# Reading a nanobody interface on IlvY, swap by swap

The starting design is a nanobody that sits against helices of IlvY, a bacterial DNA-binding transcriptional regulator.

Target sequence: MDLRDLKTFLHLAESRHFGRSARAMHVSPSTLSRQIQRLEEDLGQPLFVRDNRTVTLTEAGEELRVFAQQTLLQYQQLRHTIDQQGRRSLVNYISSAR

Starting nanobody: QVQLVETGGGSVQAGDSLTLSCAASERLFLGFKLGWYRQVPGKEREPVAALNNLVDLANYADSVEGRFTISRDNAKNTMYLRMSSLKPEDTAVYYCAAERLPKRPNTFEYWGQGTQVTVSS

Predicted complex (target, then binder):
């Protein structure tokens, strides 16, 4: 389970549409389904209700949605911090290079 | 304490475009789920659009899909609702809303005071 898996899961949980999420993640619907199955195997629980007509979260799916929001937010905040340091470091490097 | 202030409402003709703005007292980028709601007098407030930037997902009500666009400008700490091809049935008071993540998506906690949009035929 990695950050890409969490983003893919969160997108599907929020869009409730396999086709839309597959397009957004630039994968085939079968690839999306496999990614979700891998997460379900990792956690040992189904994340979506078994219903071909709806995309509805199980109780475990709701818990993962909260975790995914938390994790992705912390990761994006880290990337923002590193990006700000990179901009400051580049400016300092240019200023001090001579 | 997040304060939200809507601007940009007004009266327009059917077929026109209008952009609503929602200015916030705190930064509203990745840590918030953002939304627009509208209310016709005598009816319940209904969702119009929502934005989840963690996954680059904008959701729209069926009645506005393809006509409205939610967006935001992090530098200005402002979100927008661009409304095109307006119809008389879009006449309502429009509210912006925000919820600090991580939270349940349907539990918006902060609301603006609303801005009137009137569309004449």
């Amino acid at each position: 389970m990695d950050l890409r898996d969490l983003k893919t899961f969160l997108h599907l949980a929020e869009s409730r549409h396999f086709g839309r999420s597959a397009r957004a993640m630039h994968v085939s619907p079968s690839t999306l389904s496999r990614q979700i199955q891998r997460l379900e195997e990792d956690l040992g629980q189904p994340l979506f209700v078994r219903d071909n007509r709806t995309v509805t979260l199980t109780e475990a799916g709701e818990e993962l949605r909260v975790f995914a929001q938390q994790t992705l937010l912390q990761y994006q905040q880290l990337r923002h911090t590193i990006d700000q340091q990179g901009r400051r470091s580049l400016v300092n490097y240019i200023s001090s290079a001579r | 304490q997040v304060q939200l202030v809507e601007t940009g409402g007004g009266s327009v003709q059917a077929g026109d475009s209008l952009t609503l703005s929602c200015a916030a007292s705190e930064r509203l980028f990745l840590g918030f789920k953002l939304g627009w709601y509208r209310q016709v007098p005598g009816k319940e407030r209904e969702p119009v659009a929502a934005l989840n930037n963690l996954v680059d997902l904008a959701n729209y009500a069926d009645s506005v899909e393809g006509r409205f666009t939610i967006s935001r400008d992090n530098a200005k700490n402002t979100m927008y609702l661009r409304m095109s091809s307006l119809k008389p049935e879009d006449t309502a008071v429009y509210y912006c809303a925000a919820e600090r993540l991580p939270k349940r998506p349907n539990t918006f906690e902060y609301w603006g005071q609303g801005t009137q949009v009137t569309v004449s035929s």

Residues are numbered sequentially along each chain, without an antibody numbering scheme. Every structure and effect on binding here is a computer prediction, not a measurement.

The binder's CDR2 makes most of the initial contacts. Its L54 lies against target L10, Q69, L72 and L73, V55 against L10 and H11, and L57 against H11, E14, S15 and R20. The A58 backbone hydrogen-bonds to target R20, and N59 to both R20 and the E14 backbone. In CDR1, K33 forms a salt bridge with target E14. In CDR3, P102 rests on target Q70 and P105 on target R65.

Each step is compared with the working design, the best so far, which changes only when a variant beats it.

## V55→I + L57→I

What do two isoleucines do in CDR2? Predicted binding is weaker. The old residues covered the target from L10 to R20, but the variant has no reliable placement, so its contacts cannot explain the drop. Neither swap can be blamed individually.

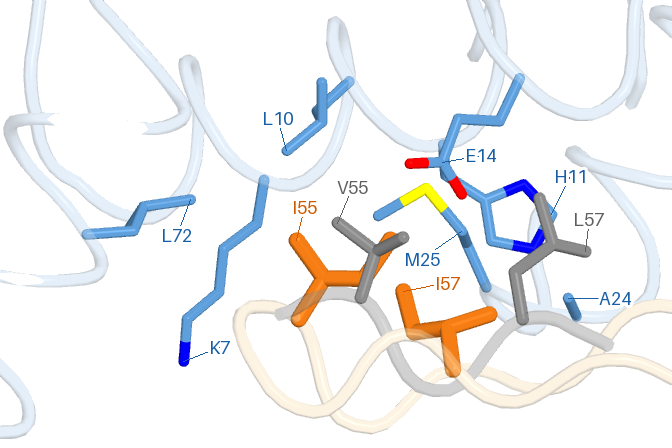
V55→I + L57→I near target L10, H11 and E14, with old side chains gray, new ones orange and target residues blue. These views use one predicted model apiece and draw its polar contacts as dashes; some don't hold up in repeat predictions, and the text doesn't count them.

## L57→F

How does an aromatic ring fare at binder position 57? It comes out behind in the prediction. The ring keeps leucine's contacts with target H11, E14 and S15 but loses R20. Binder N52 gains contact with E14, while the hydrogen bonds from A58 and N59 disappear, a loss that may outweigh the new packing.

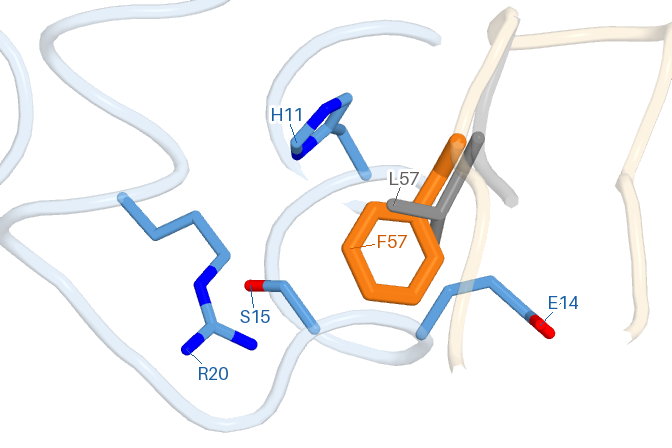
L57→F beside target H11, E14, S15 and R20.

## D56→Y

What follows when the binder's D56 becomes tyrosine? The swap is expected to hurt. Aspartate only grazes target K7, and the tyrosine variant cannot be placed with confidence. A small acid may suit a neighboring lysine better than a bulky neutral ring does.

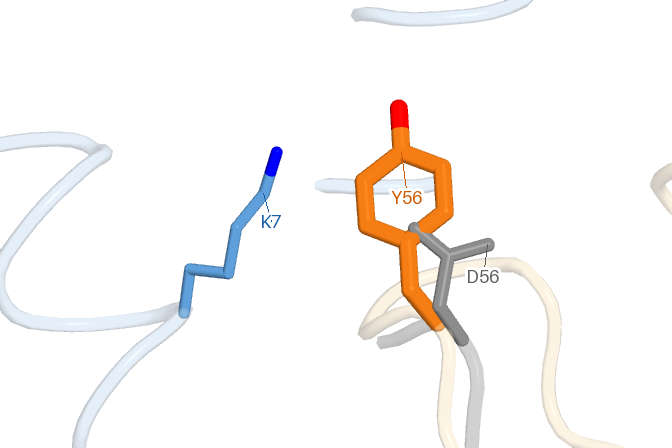
D56→Y beside target K7.

## L57→W

And tryptophan at binder position 57? Predicted affinity falls. Leucine's seat on target H11, E14, S15 and R20 gives way to an uncertain pose. The double ring may be too large here.

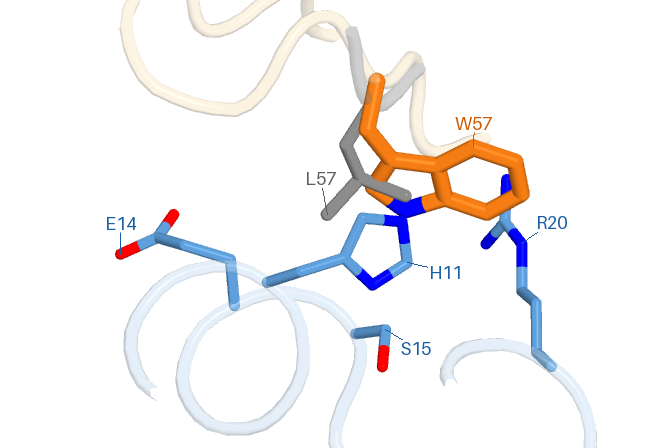
L57→W near target H11, E14, S15 and R20, with the variant laid onto the earlier design's pose.

## L54→Q + V55→L

What if binder position 54 turns polar while 55 grows? Predicted binding is much weaker, and no dependable pose emerges. L54 lay among three target leucines, which plausibly make poor company for an amide, though the swap at 55 may contribute too.

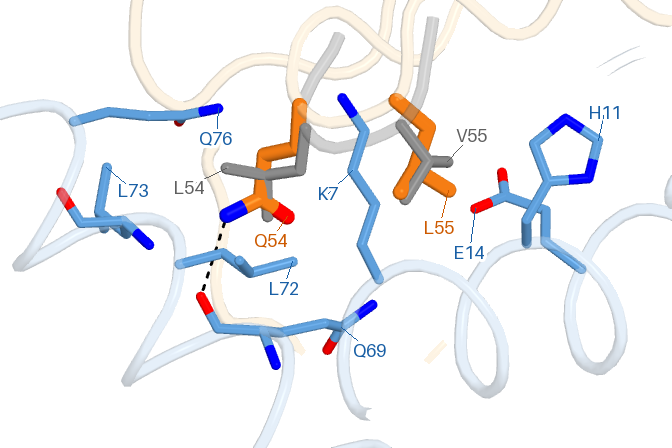
L54→Q + V55→L near target H11, Q69, L72 and L73.

## L101→F

Does a ring at position 101 of CDR3 change things? Predicted affinity stays about level. Leucine skims target Q69 and L73, whereas phenylalanine settles against Q69. The closer contact brings no evident gain, so leucine stays.

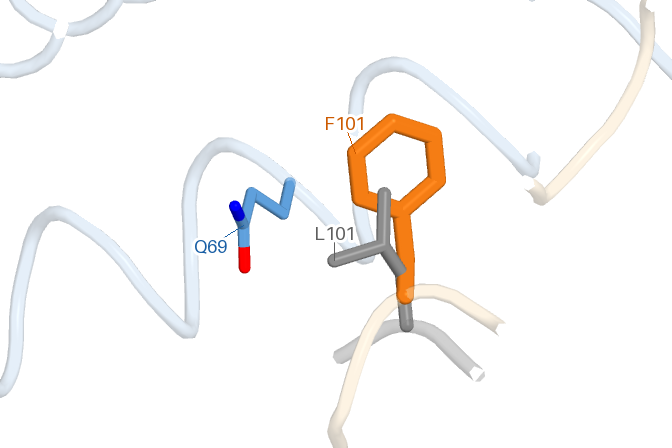
L101→F beside target Q69.

## L54→M

How does methionine compare with the binder's L54? It is expected to hurt. It keeps target L72 and L73 but loses L10 and Q69, and binder K33 loses its salt bridge to E14. Both side chains are hydrophobic, which suggests that shape matters as well.

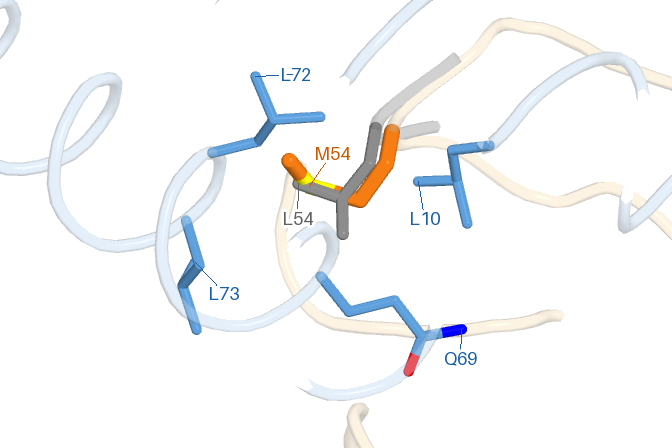
L54→M among target L10, Q69, L72 and L73.

## P102→G

What happens when this CDR3 proline becomes glycine? Predicted affinity rises. Proline simply leaned on target Q70, while the glycine backbone hydrogen-bonds to both Q69 and Q70. Binder L101 now packs against Q69, R104 forms a salt bridge with target E59, and N106 meets target R65.

Glycine has a backbone NH that proline lacks, and far more freedom to bend, which may let the loop settle against the helix. G102 joins the working design.

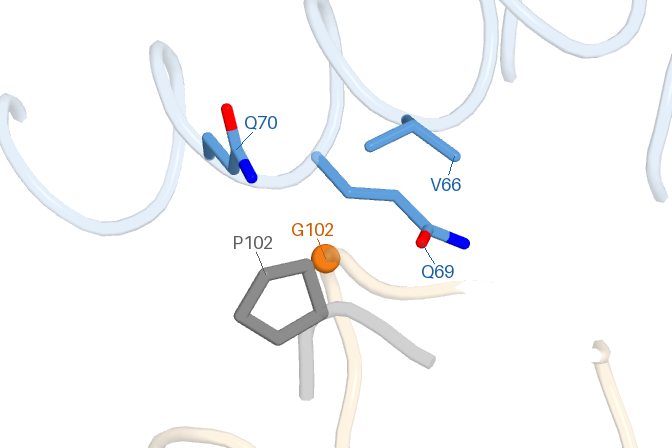
P102→G beside target V66, Q69 and Q70.

## L57→F + N106→G

With G102 in place, how does this pair fare? It comes out behind in the prediction. Binder F57 adds target R20, which L57 no longer reaches in the working design, but N59 loses both hydrogen bonds. G106 has no lasting contact, and P105 takes over against target R65, while R104 moves clear of that like charge. Either swap could be responsible.

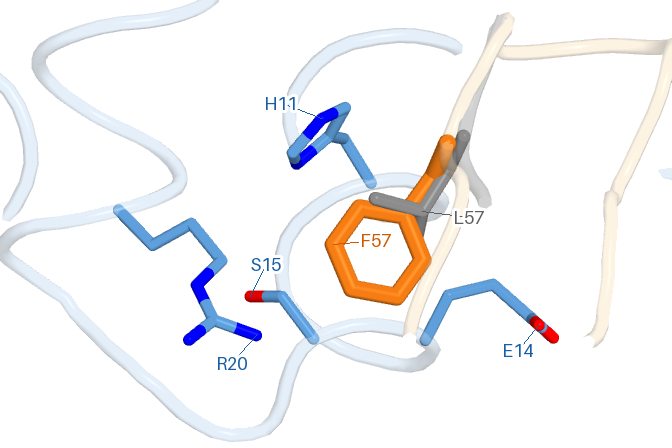
L57→F beside target H11, E14, S15 and R20.

## L30→S + N59→V

What comes of serine in CDR1 and valine in CDR2? Predicted binding is essentially unchanged, and the pair is not kept. Binder position 30 trades packing on target Q77 for a light touch on L73 and Q76. Valine cannot make N59's side-chain hydrogen bonds and only brushes target E14, S15 and R20. New packing, of binder L57 on R20 and L101 on L73, may compensate.

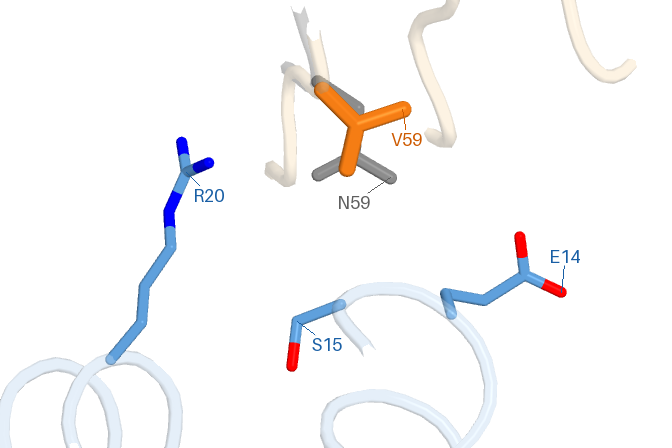
N59→V beside target E14, S15 and R20.

## V55→A + L57→R

How do a smaller residue at binder position 55 and a charged one at 57 combine? Predicted affinity falls sharply, and the placement is uncertain. Alanine offers less surface to target L10 and H11, and arginine brings positive charge near target R20. Either might matter.

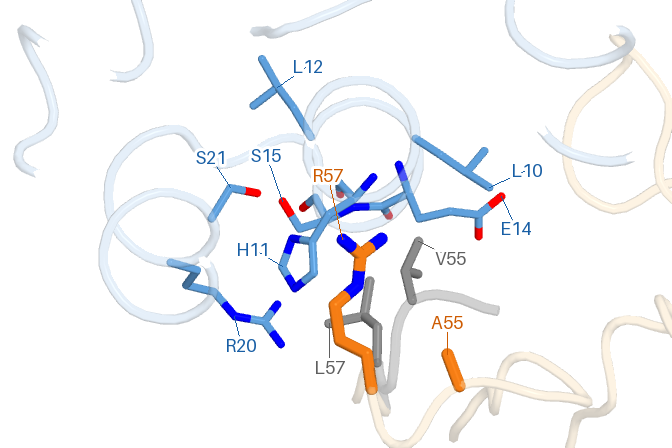
V55→A + L57→R near target L10, H11, E14 and R20, with the variant laid onto the earlier design's pose.

## L57→R + G102→R

What about an arginine in each of CDR2 and CDR3? The pair comes out far behind in the prediction. The binder shifts, and its R57 leaves target H11, E14 and S15 to pack on M25 and hydrogen-bond to the A24 backbone. R102 keeps the backbone bond to Q69 but not Q70. Binder L54 loses L10, A58 its bond to R20, and N59 its bond to E14. The new contacts apparently cannot replace the old.

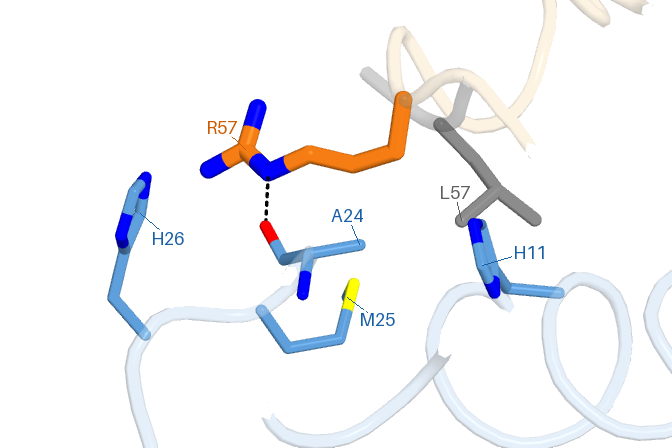
L57→R near target H11, A24, M25 and H26, with the old binder laid onto the new pose.

## L57→E

How does a negative charge do at binder position 57? It is expected to hurt. Glutamate hydrogen-bonds to target H11 and forms a salt bridge with R20, and binder L101 gains L73. However, leucine's packing on H11, E14 and S15 goes, as does N59's bond to E14. Covering this patch seems to be worth more than pairing charges.

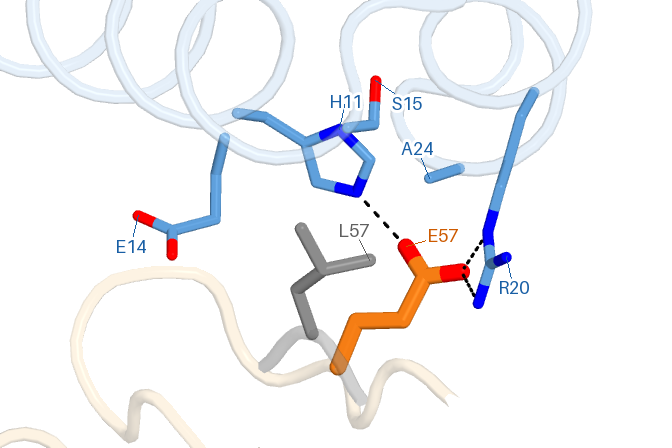
L57→E beside target H11, E14, S15 and R20.

## V55→Y + R104→H

What do tyrosine in CDR2 and histidine in CDR3 bring? Predicted binding is far weaker, with no trustworthy pose. Binder R104 had bridged to target E59 and E63 and lain along E62 and V66, a job that the shorter, mostly neutral histidine is unlikely to do. Tyrosine may also crowd valine's spot on target L10 and H11, so the cause remains open.

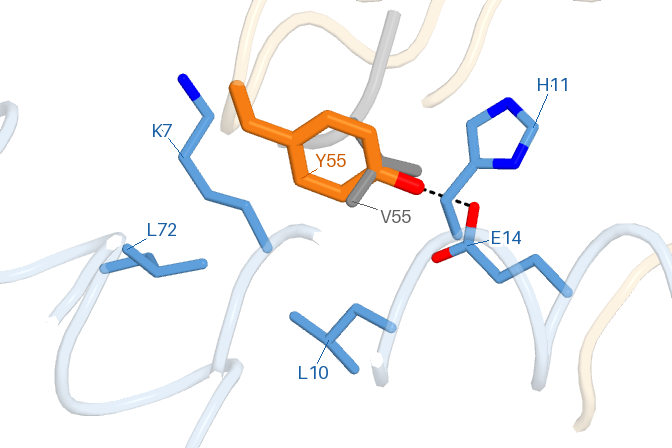
V55→Y near target K7, L10, H11 and E14.

## N106→D

What does an acid at binder position 106 do? The prediction shows little difference, so asparagine stays. Aspartate keeps the packing on target R65 and adds a salt bridge to it, but also sits near the negative target E14. Attraction and repulsion may cancel.

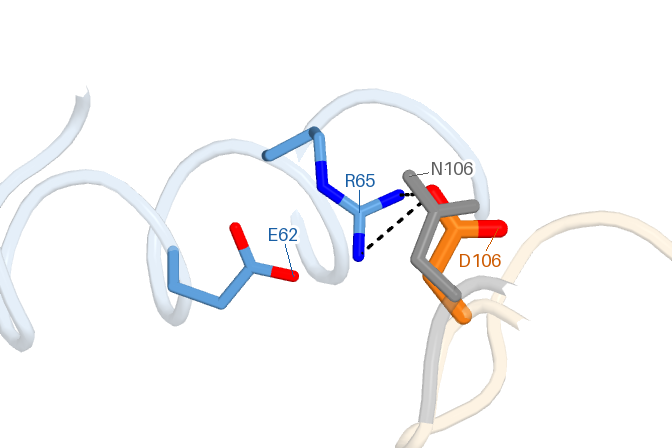
N106→D beside target E62 and R65.

## N52→R + L54→I

How does CDR2 take arginine at 52 and isoleucine at 54? Predicted affinity drops steeply. Binder N52 had hydrogen-bonded to target E14, and L54 had touched L10, Q69, L72, L73 and Q76. The variant finds no convincing pose, leaving it unclear whether arginine's length or isoleucine's branching is at fault.

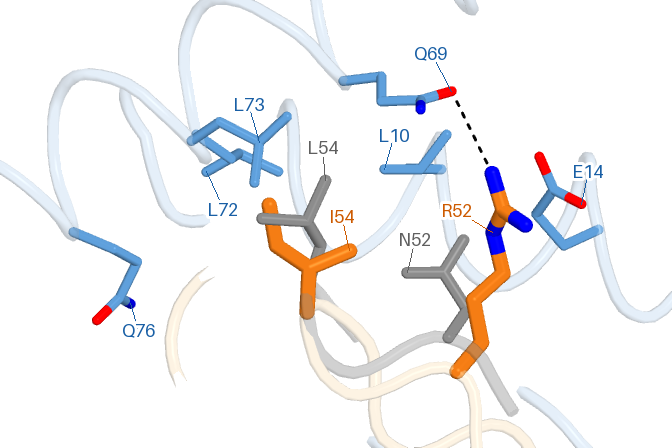
N52→R + L54→I near target L10, E14, Q69, L72 and L73.

## N52→V + V55→I

What about valine at binder position 52 with isoleucine at 55? The pair comes out ahead in the prediction. V52 gives up the hydrogen bond to target E14 and hardly reaches it, while I55 keeps L10 and H11 and extends to E14. Binder L54 loses L10 and Q69, and A58 its bond to R20.

With so many losses, the contacts do not readily explain the gain, and neither swap can claim it alone. Both enter the working design.

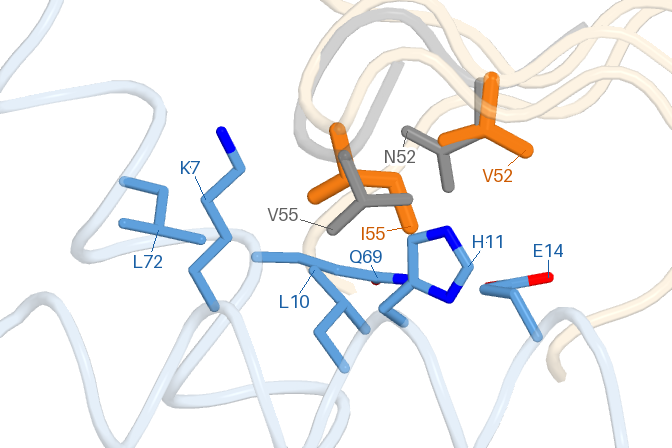
N52→V + V55→I near target L10, H11 and E14.

## L57→F

How does phenylalanine fare alongside the binder's V52, I55 and G102? Predicted binding is stronger, and F57 is kept. Like leucine, it covers target H11, E14 and S15. Binder K33 gains packing on E14, although N59 loses its bond to the E14 backbone and R104 comes near the positive target R65.

This same swap was predicted to hurt the starting design. One possible reason for the reversal is that A58's bond to R20 is already gone, leaving the ring less to disrupt.

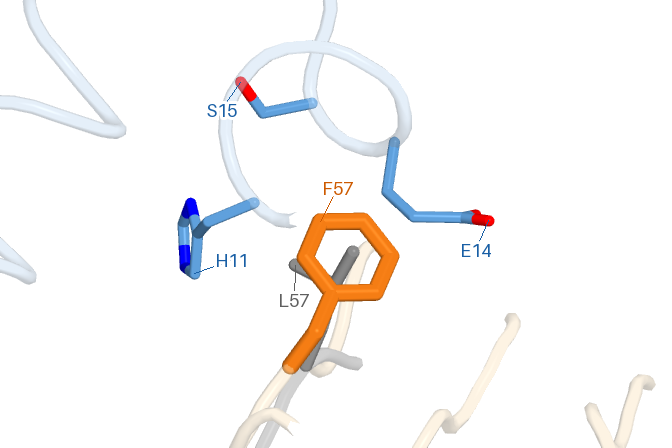
L57→F beside target H11, E14 and S15.

## The resulting design

The best design overall carries N52→V + V55→I + L57→F + P102→G. Its modelled interface is confident, and its predicted binding is far stronger than that of the start.

Final nanobody: QVQLVETGGGSVQAGDSLTLSCAASERLFLGFKLGWYRQVPGKEREPVAALVNLIDFANYADSVEGRFTISRDNAKNTMYLRMSSLKPEDTAVYYCAAERLGKRPNTFEYWGQGTQVTVSS

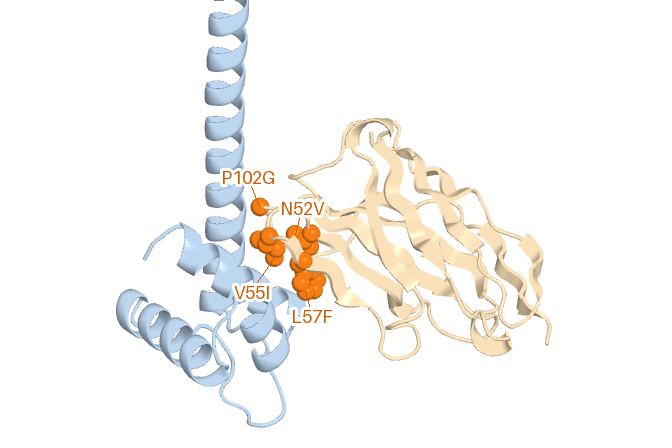
The whole final complex, with the target pale blue, the binder pale orange and side chains that differ from the start as orange spheres.

## What IlvY wants from a binder

In CDR2, the predictions favor well-fitted hydrophobic side chains: L54 on target L72 and L73, I55 on K7, L10 and E14, V52 on E14, and F57 on H11, E14 and S15. The ring at 57 is favored only in the design that already has V52, I55 and G102.

In CDR3, they favor glycine at 102, whose backbone bonds to target Q69 and Q70, with R104 reaching target E59 and E63. Other modelled salt bridges join binder K33 to target E14, D56 to target K7, and framework E65 to target R20. Binder positions 101 and 106 accept phenylalanine and aspartate respectively, without predicted gain.

The predictions argue against methionine at binder position 54, tyrosine at 56, and tryptophan or glutamate at 57. Arginine at 52, 57 or 102, other replacements for L54, alanine, leucine or tyrosine at 55, and histidine at 104 appear only in pairs with much weaker predicted binding, so they call for caution without being individually to blame.